The target was an acyl-CoA synthetase from Vibrio: MKKVILLASLVMSASVFASTNTMTSHTSVYTDAYASKQQAYDAAFNLMDEMKAMNSAELKTALPIHENNVITPSVKIEDMSVSIDEFARSPGNIEYKAVLDVGYQYKFRESGNS

The starting antibody Fv, with heavy (HC) and light (LC) chains each numbered sequentially, was: VH: QVQLQQSGPRLVRPSQTLSLTCAISGDSIDSFFIKWNWIRQSPSRGLEWLGYTAYLPYWFNDYAVSVKSRITVNPDTSRNQFTLQLNSVTPEDTALYYCARGTATPGFQYWGQGTLVTVSS VL: QSALTQPASVSGSPGQSITISCTGTSSYVKDLDEVSWYQQHPDKAPKVLLYYKGRRASGVSSRFSGSKSGNTASLTISGLQAEDQADYHCSSLTSNSQRVFGGGTKLTVL

Backbone model:
């Protein structure tokens, strides 16, 4: 009686799974320019609140995502931070623009390219 | 200062399409994170959210389940306006229709003046 | 049919405080960040009073304030005035991201 090594090989072959991959990425969202740092921070924190209020379908549309087989419920924001760019377009006229850095994560399937 | 001005017919026959327009001044329809909503009001159902269009680097729409099969909300960037189309109307669709500007966070700060639409033969 | 229940009417005298409740009939978002309140005078569009995180809209008196307890959000109007006579609506999101409104409350100032 041969309990065959072939059956062990077939069991291994029959265990093919669709792979699910995780992507972690970052993007930047900019505010308008303001005359004061506090105005730029306030605008950026309002943007942060808007991003936190988005559902996963809205986030999938709003965030840079290049894969086709995204698992929409998996799209989420991981962190956000604010920084300020100070600049001048003419002498003595200092302006401030805030940068909202958005870290996000999503899952996608490779084997189901459709 | 943001203002929303509505236009469209006040009488629509059953089975036809209800079409309304909301013109935007003081803001741009493709402003990032802004949701351009339609809401209606009737004595029997009160205020009822219908759906929105929003620019989220691509145009995005979401609709109330009760009308999802019949509704379309379309942006018109060249005219800075958006439209409601509600297909196959019945007398149950008789209501005062409003457009409203919102965001992802709660609160409709700007409303159109309202358009009373009657669906009757 | 509304997922949010409001009393049909409330009344008060000038100078009093009144409270209008908005109660979920099933599990939905319990955070007051998701509840907004609107005032509507006859033949006028609704006007937002309180929105995201209980913030008052521009030009809204500090006499209007919001609170929550459990599955109920509340709008309180202190120092009641004749012009406060109007309909009041609450709104929230369901867990399915559907925007819903309460049935509305008629406030009468006696």

All structures and changes in binding were computational predictions, and none was confirmed by experiment.

The first design introduced HC F60L into the starting template, where Phe60 of CDR-H2 lay against Ala57, Glu58 and Thr61 of a target helix. With this mutation, the antibody was predicted to rank far below the template as a binder. Its position on the target was uncertain, but leucine may have covered the helix less well than a flat ring.

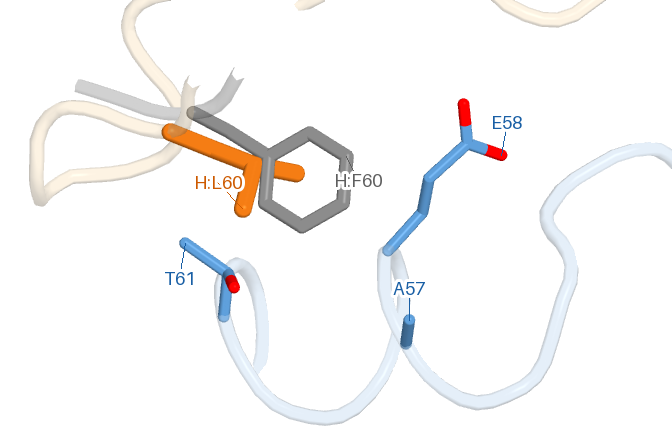
HC F60L is shown with the old side chain in gray, the new one in orange, and target Ala57, Glu58 and Thr61 in blue. In every panel, a dashed line is a polar contact in that particular model; a bond that most other predictions lack is treated as absent in the text.

HC T105Y replaced a CDR-H3 threonine that rested against target Glu50. Modelling suggested that it severely hindered recognition of the target. No reliable arrangement emerged, and the tyrosine was possibly too bulky for a loop lying so close to the target.

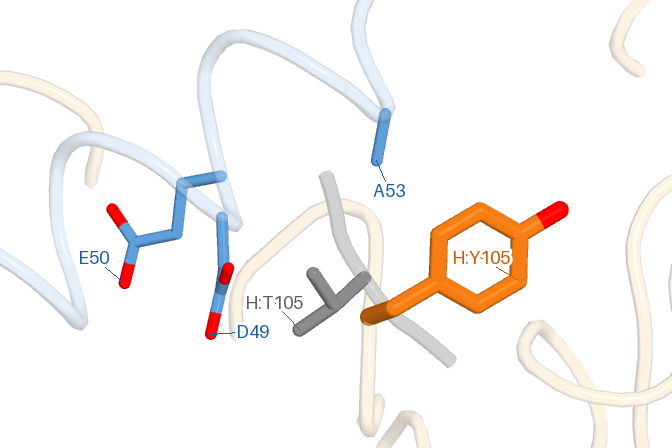
HC T105Y is shown beside target Asp49, Glu50 and Ala53.

HC F33L + HC F60A removed the Phe60 ring together with that of Phe33 in CDR-H1, which contacted target Leu47, Glu50, Met51 and Met54. The predicted direction of binding was steeply downward. The new contacts could not be assigned, although the first design suggested that losing Phe60 might have been sufficient.

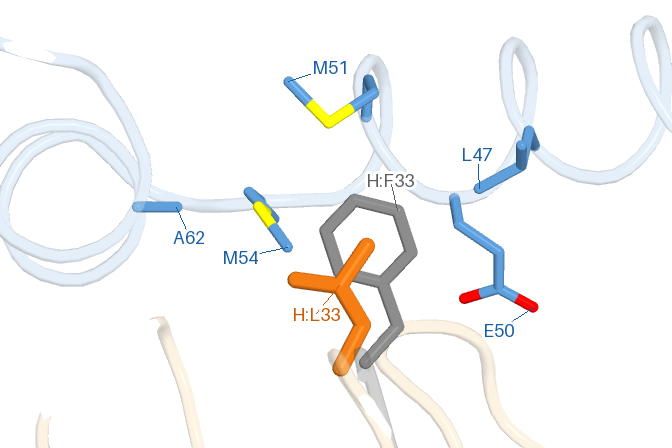
HC F33L is overlaid on the template's pose, with target Leu47, Glu50, Met51 and Met54.

HC Y52H altered a CDR-H2 tyrosine that was hydrogen-bonded to target Glu58. This variant was expected to bind less tightly than the template. It could not be placed with confidence, but the shorter histidine plausibly failed to reach the carboxylate.

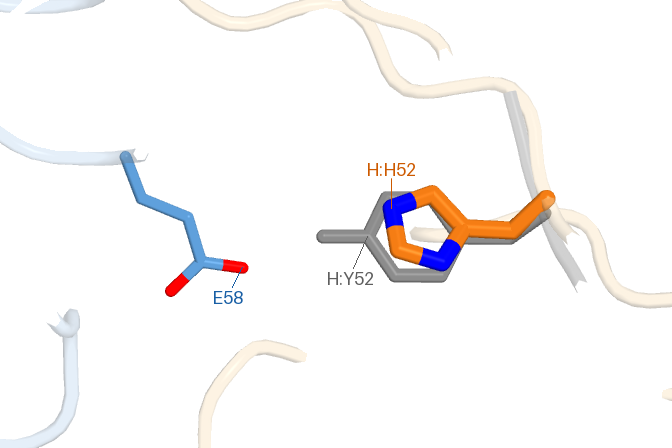
HC Y52H is shown with target Glu58.

HC F33N + LC Y52W put a polar residue by target Leu47, Met51 and Met54, and enlarged a CDR-L2 ring that touched target Asp49. Computed binding was much weaker than that of the template. Without a dependable structure, lost hydrophobic contact could not be distinguished from crowding by tryptophan.

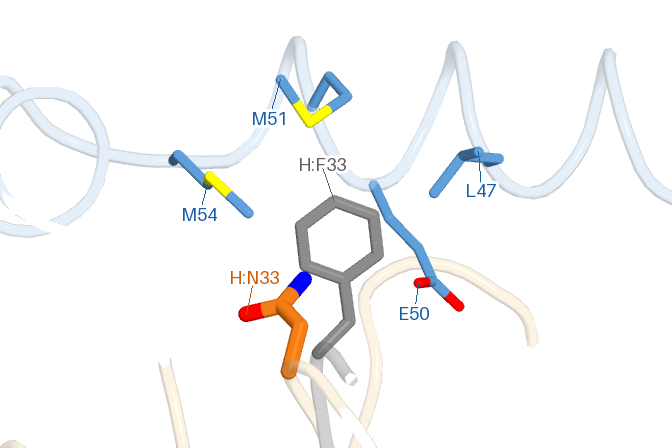
HC F33N is shown among target Leu47, Glu50, Met51 and Met54.

HC L56H changed a CDR-H2 leucine seated against target Glu58, Thr61 and Ala62. The predictions placed this binder far below the template. Its binding geometry was unresolved, but a polar imidazole probably suited the methyl groups of Thr61 and Ala62 poorly.

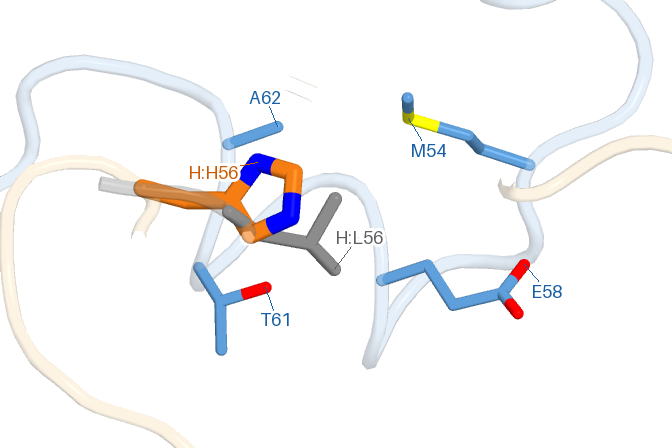
HC L56H is shown with target Met54, Glu58, Thr61 and Ala62.

HC T103L + LC K53D replaced a CDR-H3 threonine hydrogen-bonded to target Glu50 and a CDR-L2 lysine salt-bridged to target Asp49. Modelling indicated greatly impaired recognition and gave no trustworthy complex. Repulsion between the new aspartate and Asp49 was a plausible cause, though neither mutation was tested alone.

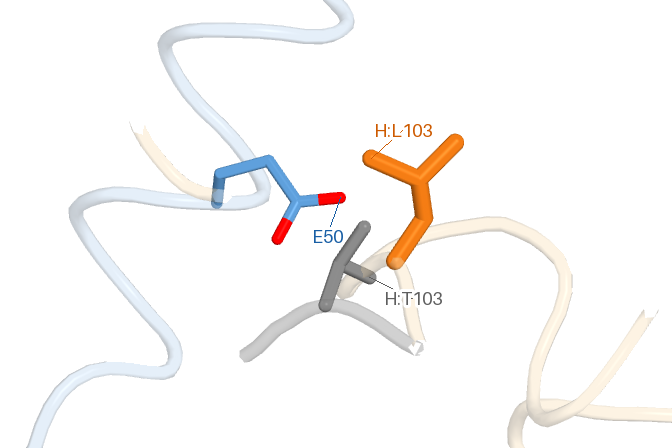
HC T103L is overlaid on the template's pose beside target Glu50.

HC P57I + HC F60V placed branched side chains in CDR-H2, where Pro57 touched target Ala62 and Phe60 lay along the same helix. Predicted binding fell sharply. The contacts remained uncertain, but the result was again consistent with a need for the Phe60 ring.

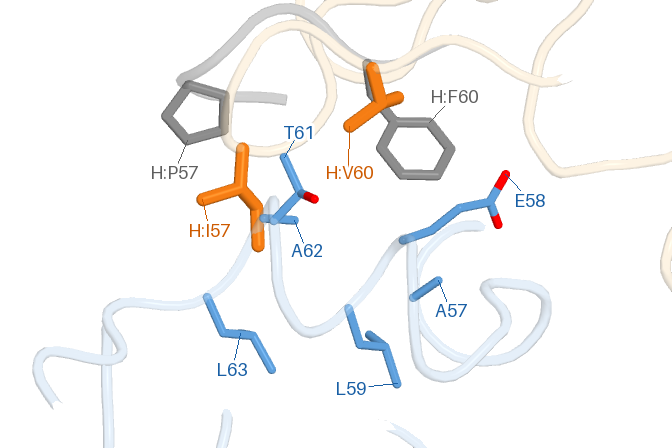
HC P57I + HC F60V is overlaid on the template's pose, with target residues including Ala57, Glu58, Thr61 and Ala62.

HC F33V + LC E34Y, still made on the starting template, shortened the residue facing target Leu47, Glu50, Met51 and Met54 and replaced a CDR-L1 glutamate that had no stable contact. The variant was expected to bind much more tightly and became the template. HC Val33 retained Leu47 and Met54, while LC Tyr34 met target Ala53. Elsewhere, HC Phe32 reached Leu47, LC Lys30 reached Ala53, and LC Tyr52 hydrogen-bonded to target Asp49. Exchanging a negative charge for a ring near this acidic helix may have helped, but the gain belonged to the pair.

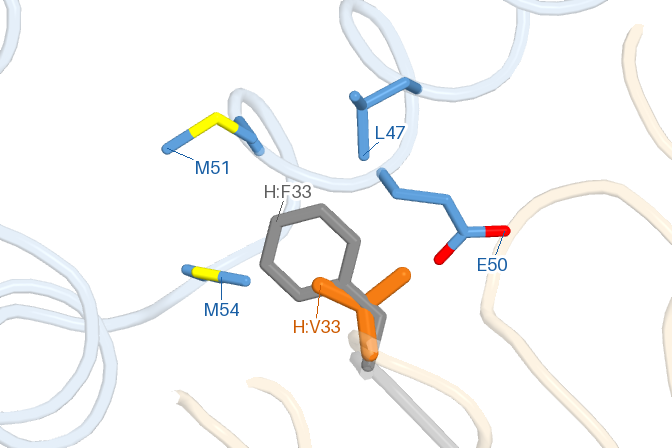
HC F33V is shown with target Leu47, Glu50, Met51 and Met54.

LC Y34G removed the side chain now resting on target Ala53. Its computed binding was weaker than that of the template. Gly34 made no lasting contact, and HC Thr103 and Thr105 lost contacts with target Glu50, although HC Ala104 gained one. The tyrosine therefore appeared both to cover the helix and to support CDR-H3.

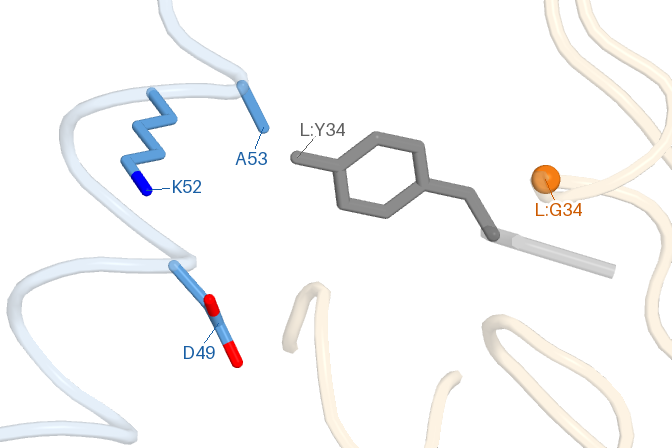
LC Y34G is shown with target Asp49, Lys52 and Ala53.

HC F60Y added a hydroxyl to the ring on target Ala57, Glu58 and Thr61. This binder was predicted to rank below the template. Tyr60 kept those neighbours, but HC Val33 lost target Leu47, LC Lys30 lost target Ala53, and LC Tyr52 lost its hydrogen bond to target Asp49. Accommodating the hydroxyl may have shifted the whole antibody.

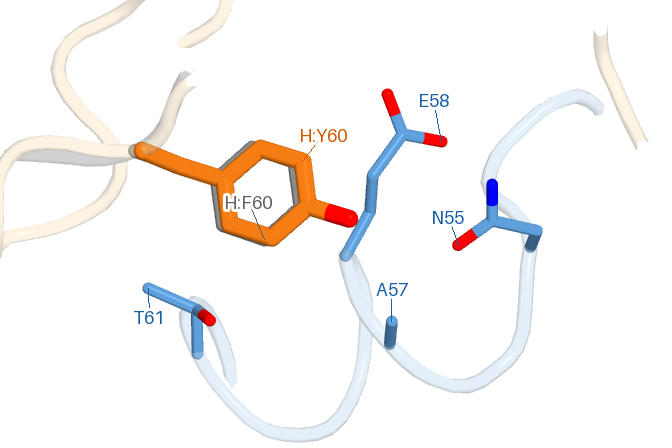
HC F60Y is shown with target Asn55, Ala57, Glu58 and Thr61.

HC P57R exchanged the proline on target Ala62 for a long, flexible residue. The model suggested enhanced recognition, and the mutation was carried forward. Arg57 lay along target Ala62, Leu63 and Pro64 and hydrogen-bonded to the Leu63 backbone. The benefit probably came from reaching the loop beyond the helix, since no salt bridge appeared.

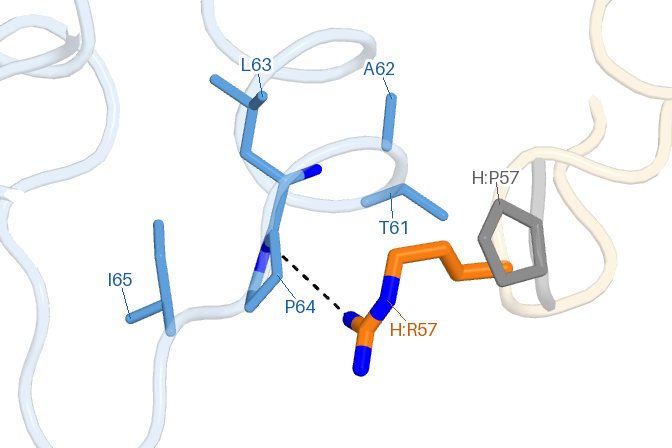
HC P57R is shown with target Thr61, Ala62, Leu63, Pro64 and Ile65.

HC Y58S removed a CDR-H2 ring that leaned on target Thr61. Predicted binding moved in neither direction appreciably, and the template was retained. Ser58 only grazed Thr61, which implied that this contact contributed little.

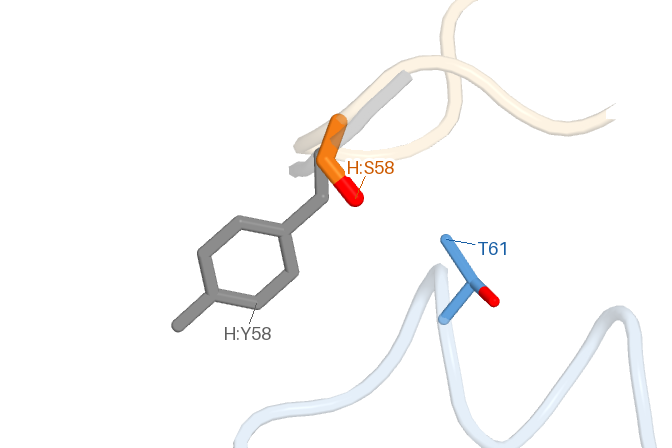
HC Y58S is shown beside target Thr61.

HC T103R placed a positive charge where threonine touched and hydrogen-bonded to target Glu50. The variant was expected to bind about as tightly as the template and was not adopted. Arg103 stayed against Glu50 without the hydrogen bond or a salt bridge. HC Ala104 gained contact with target Glu50 and Ala53, and LC Ser97 replaced LC Asn96 in bonding to target Asn55, whereas HC Phe32 and Val33 lost target Val29 and Leu47, respectively. These changes may have cancelled out.

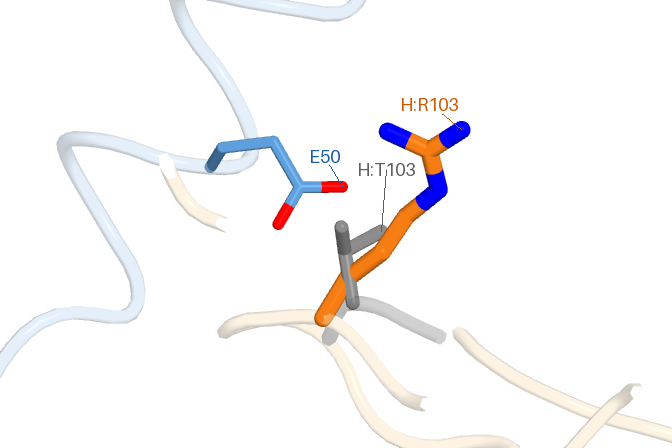
HC T103R is shown beside target Glu50.

HC P106L changed a CDR-H3 proline in marginal contact with target Glu50. Its computed binding was stronger than that of the template, which it replaced. Leu106 was just as peripheral, so the contacts did not explain the gain. Releasing the proline's constraint on the loop was one possibility.

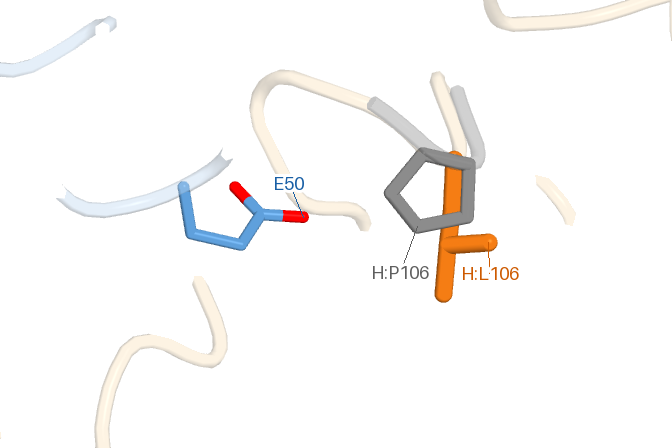
HC P106L is shown with target Glu50.

HC Y58R + LC S97G altered the tyrosine on target Thr61 and a CDR-L3 serine then hydrogen-bonded to the backbone of target Ala53. The binder was predicted to rank alongside the template, which was kept. Arg58 still met Thr61, Gly97 merely brushed target Asn55, and HC Phe32 gained target Met51. Both positions seemed tolerant, although opposing effects could not be excluded.

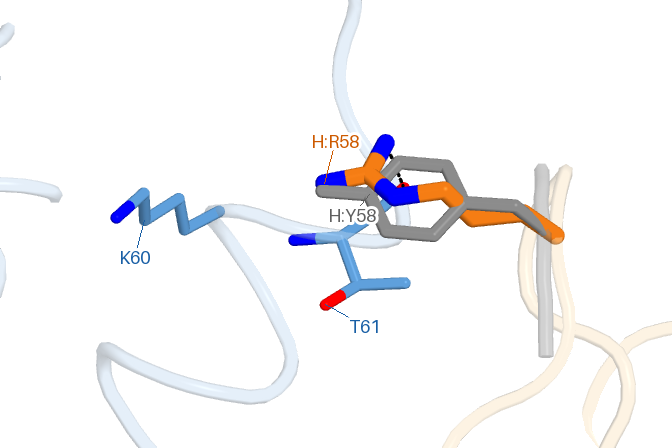
HC Y58R is shown with target Lys60 and Thr61.

The best design overall carried HC F33V + HC P57R + HC P106L + LC E34Y. It had a confidently modelled interface and was predicted to bind far better than the starting antibody.

Its sequence was: VH: QVQLQQSGPRLVRPSQTLSLTCAISGDSIDSFVIKWNWIRQSPSRGLEWLGYTAYLRYWFNDYAVSVKSRITVNPDTSRNQFTLQLNSVTPEDTALYYCARGTATLGFQYWGQGTLVTVSS VL: QSALTQPASVSGSPGQSITISCTGTSSYVKDLDYVSWYQQHPDKAPKVLLYYKGRRASGVSSRFSGSKSGNTASLTISGLQAEDQADYHCSSLTSNSQRVFGGGTKLTVL

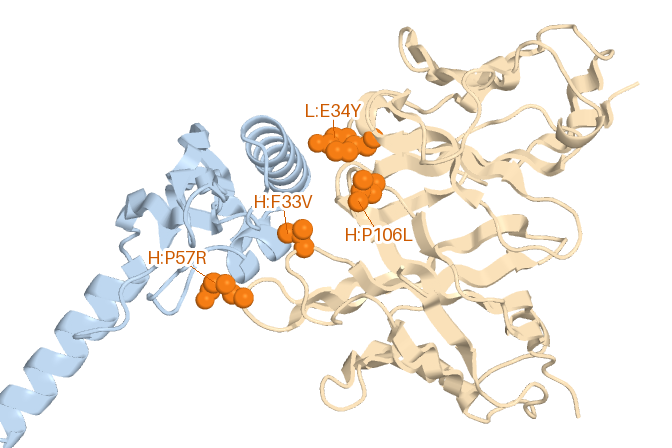
The final complex is shown with the target in pale blue, the binder in pale orange, and side chains differing from the start as orange spheres.

Taken together, the predictions favored a binder that covered the target's two short helices with nonpolar surfaces and supplied polar partners for their glutamates. Along target Ala57 to Ala62, this meant phenylalanine at HC 60 and leucine at HC 56, with HC Tyr52 and HC Lys35 engaging Glu58 and arginine at HC 57 extending to the following loop. Along target Leu47 to Ala53, it meant HC Phe32 on Leu47, the compact HC Thr103, Ala104 and Thr105 around Glu50, and tyrosine at LC 34, which in the final model also hydrogen-bonded to the Asp49 backbone. Valine at HC 33 was favored in company with that tyrosine, and leucine was preferred to proline at HC 106. HC 58 tolerated change, and HC 103 accepted arginine without benefit.

The predictions argued against shrinking or hydroxylating HC Phe60, placing histidine at HC 52 or 56, putting a bulky ring at HC 105, and stripping the side chain from LC 34. On the weaker evidence of paired mutations, they also disfavored a polar residue at HC 33 and a negative charge facing target Asp49.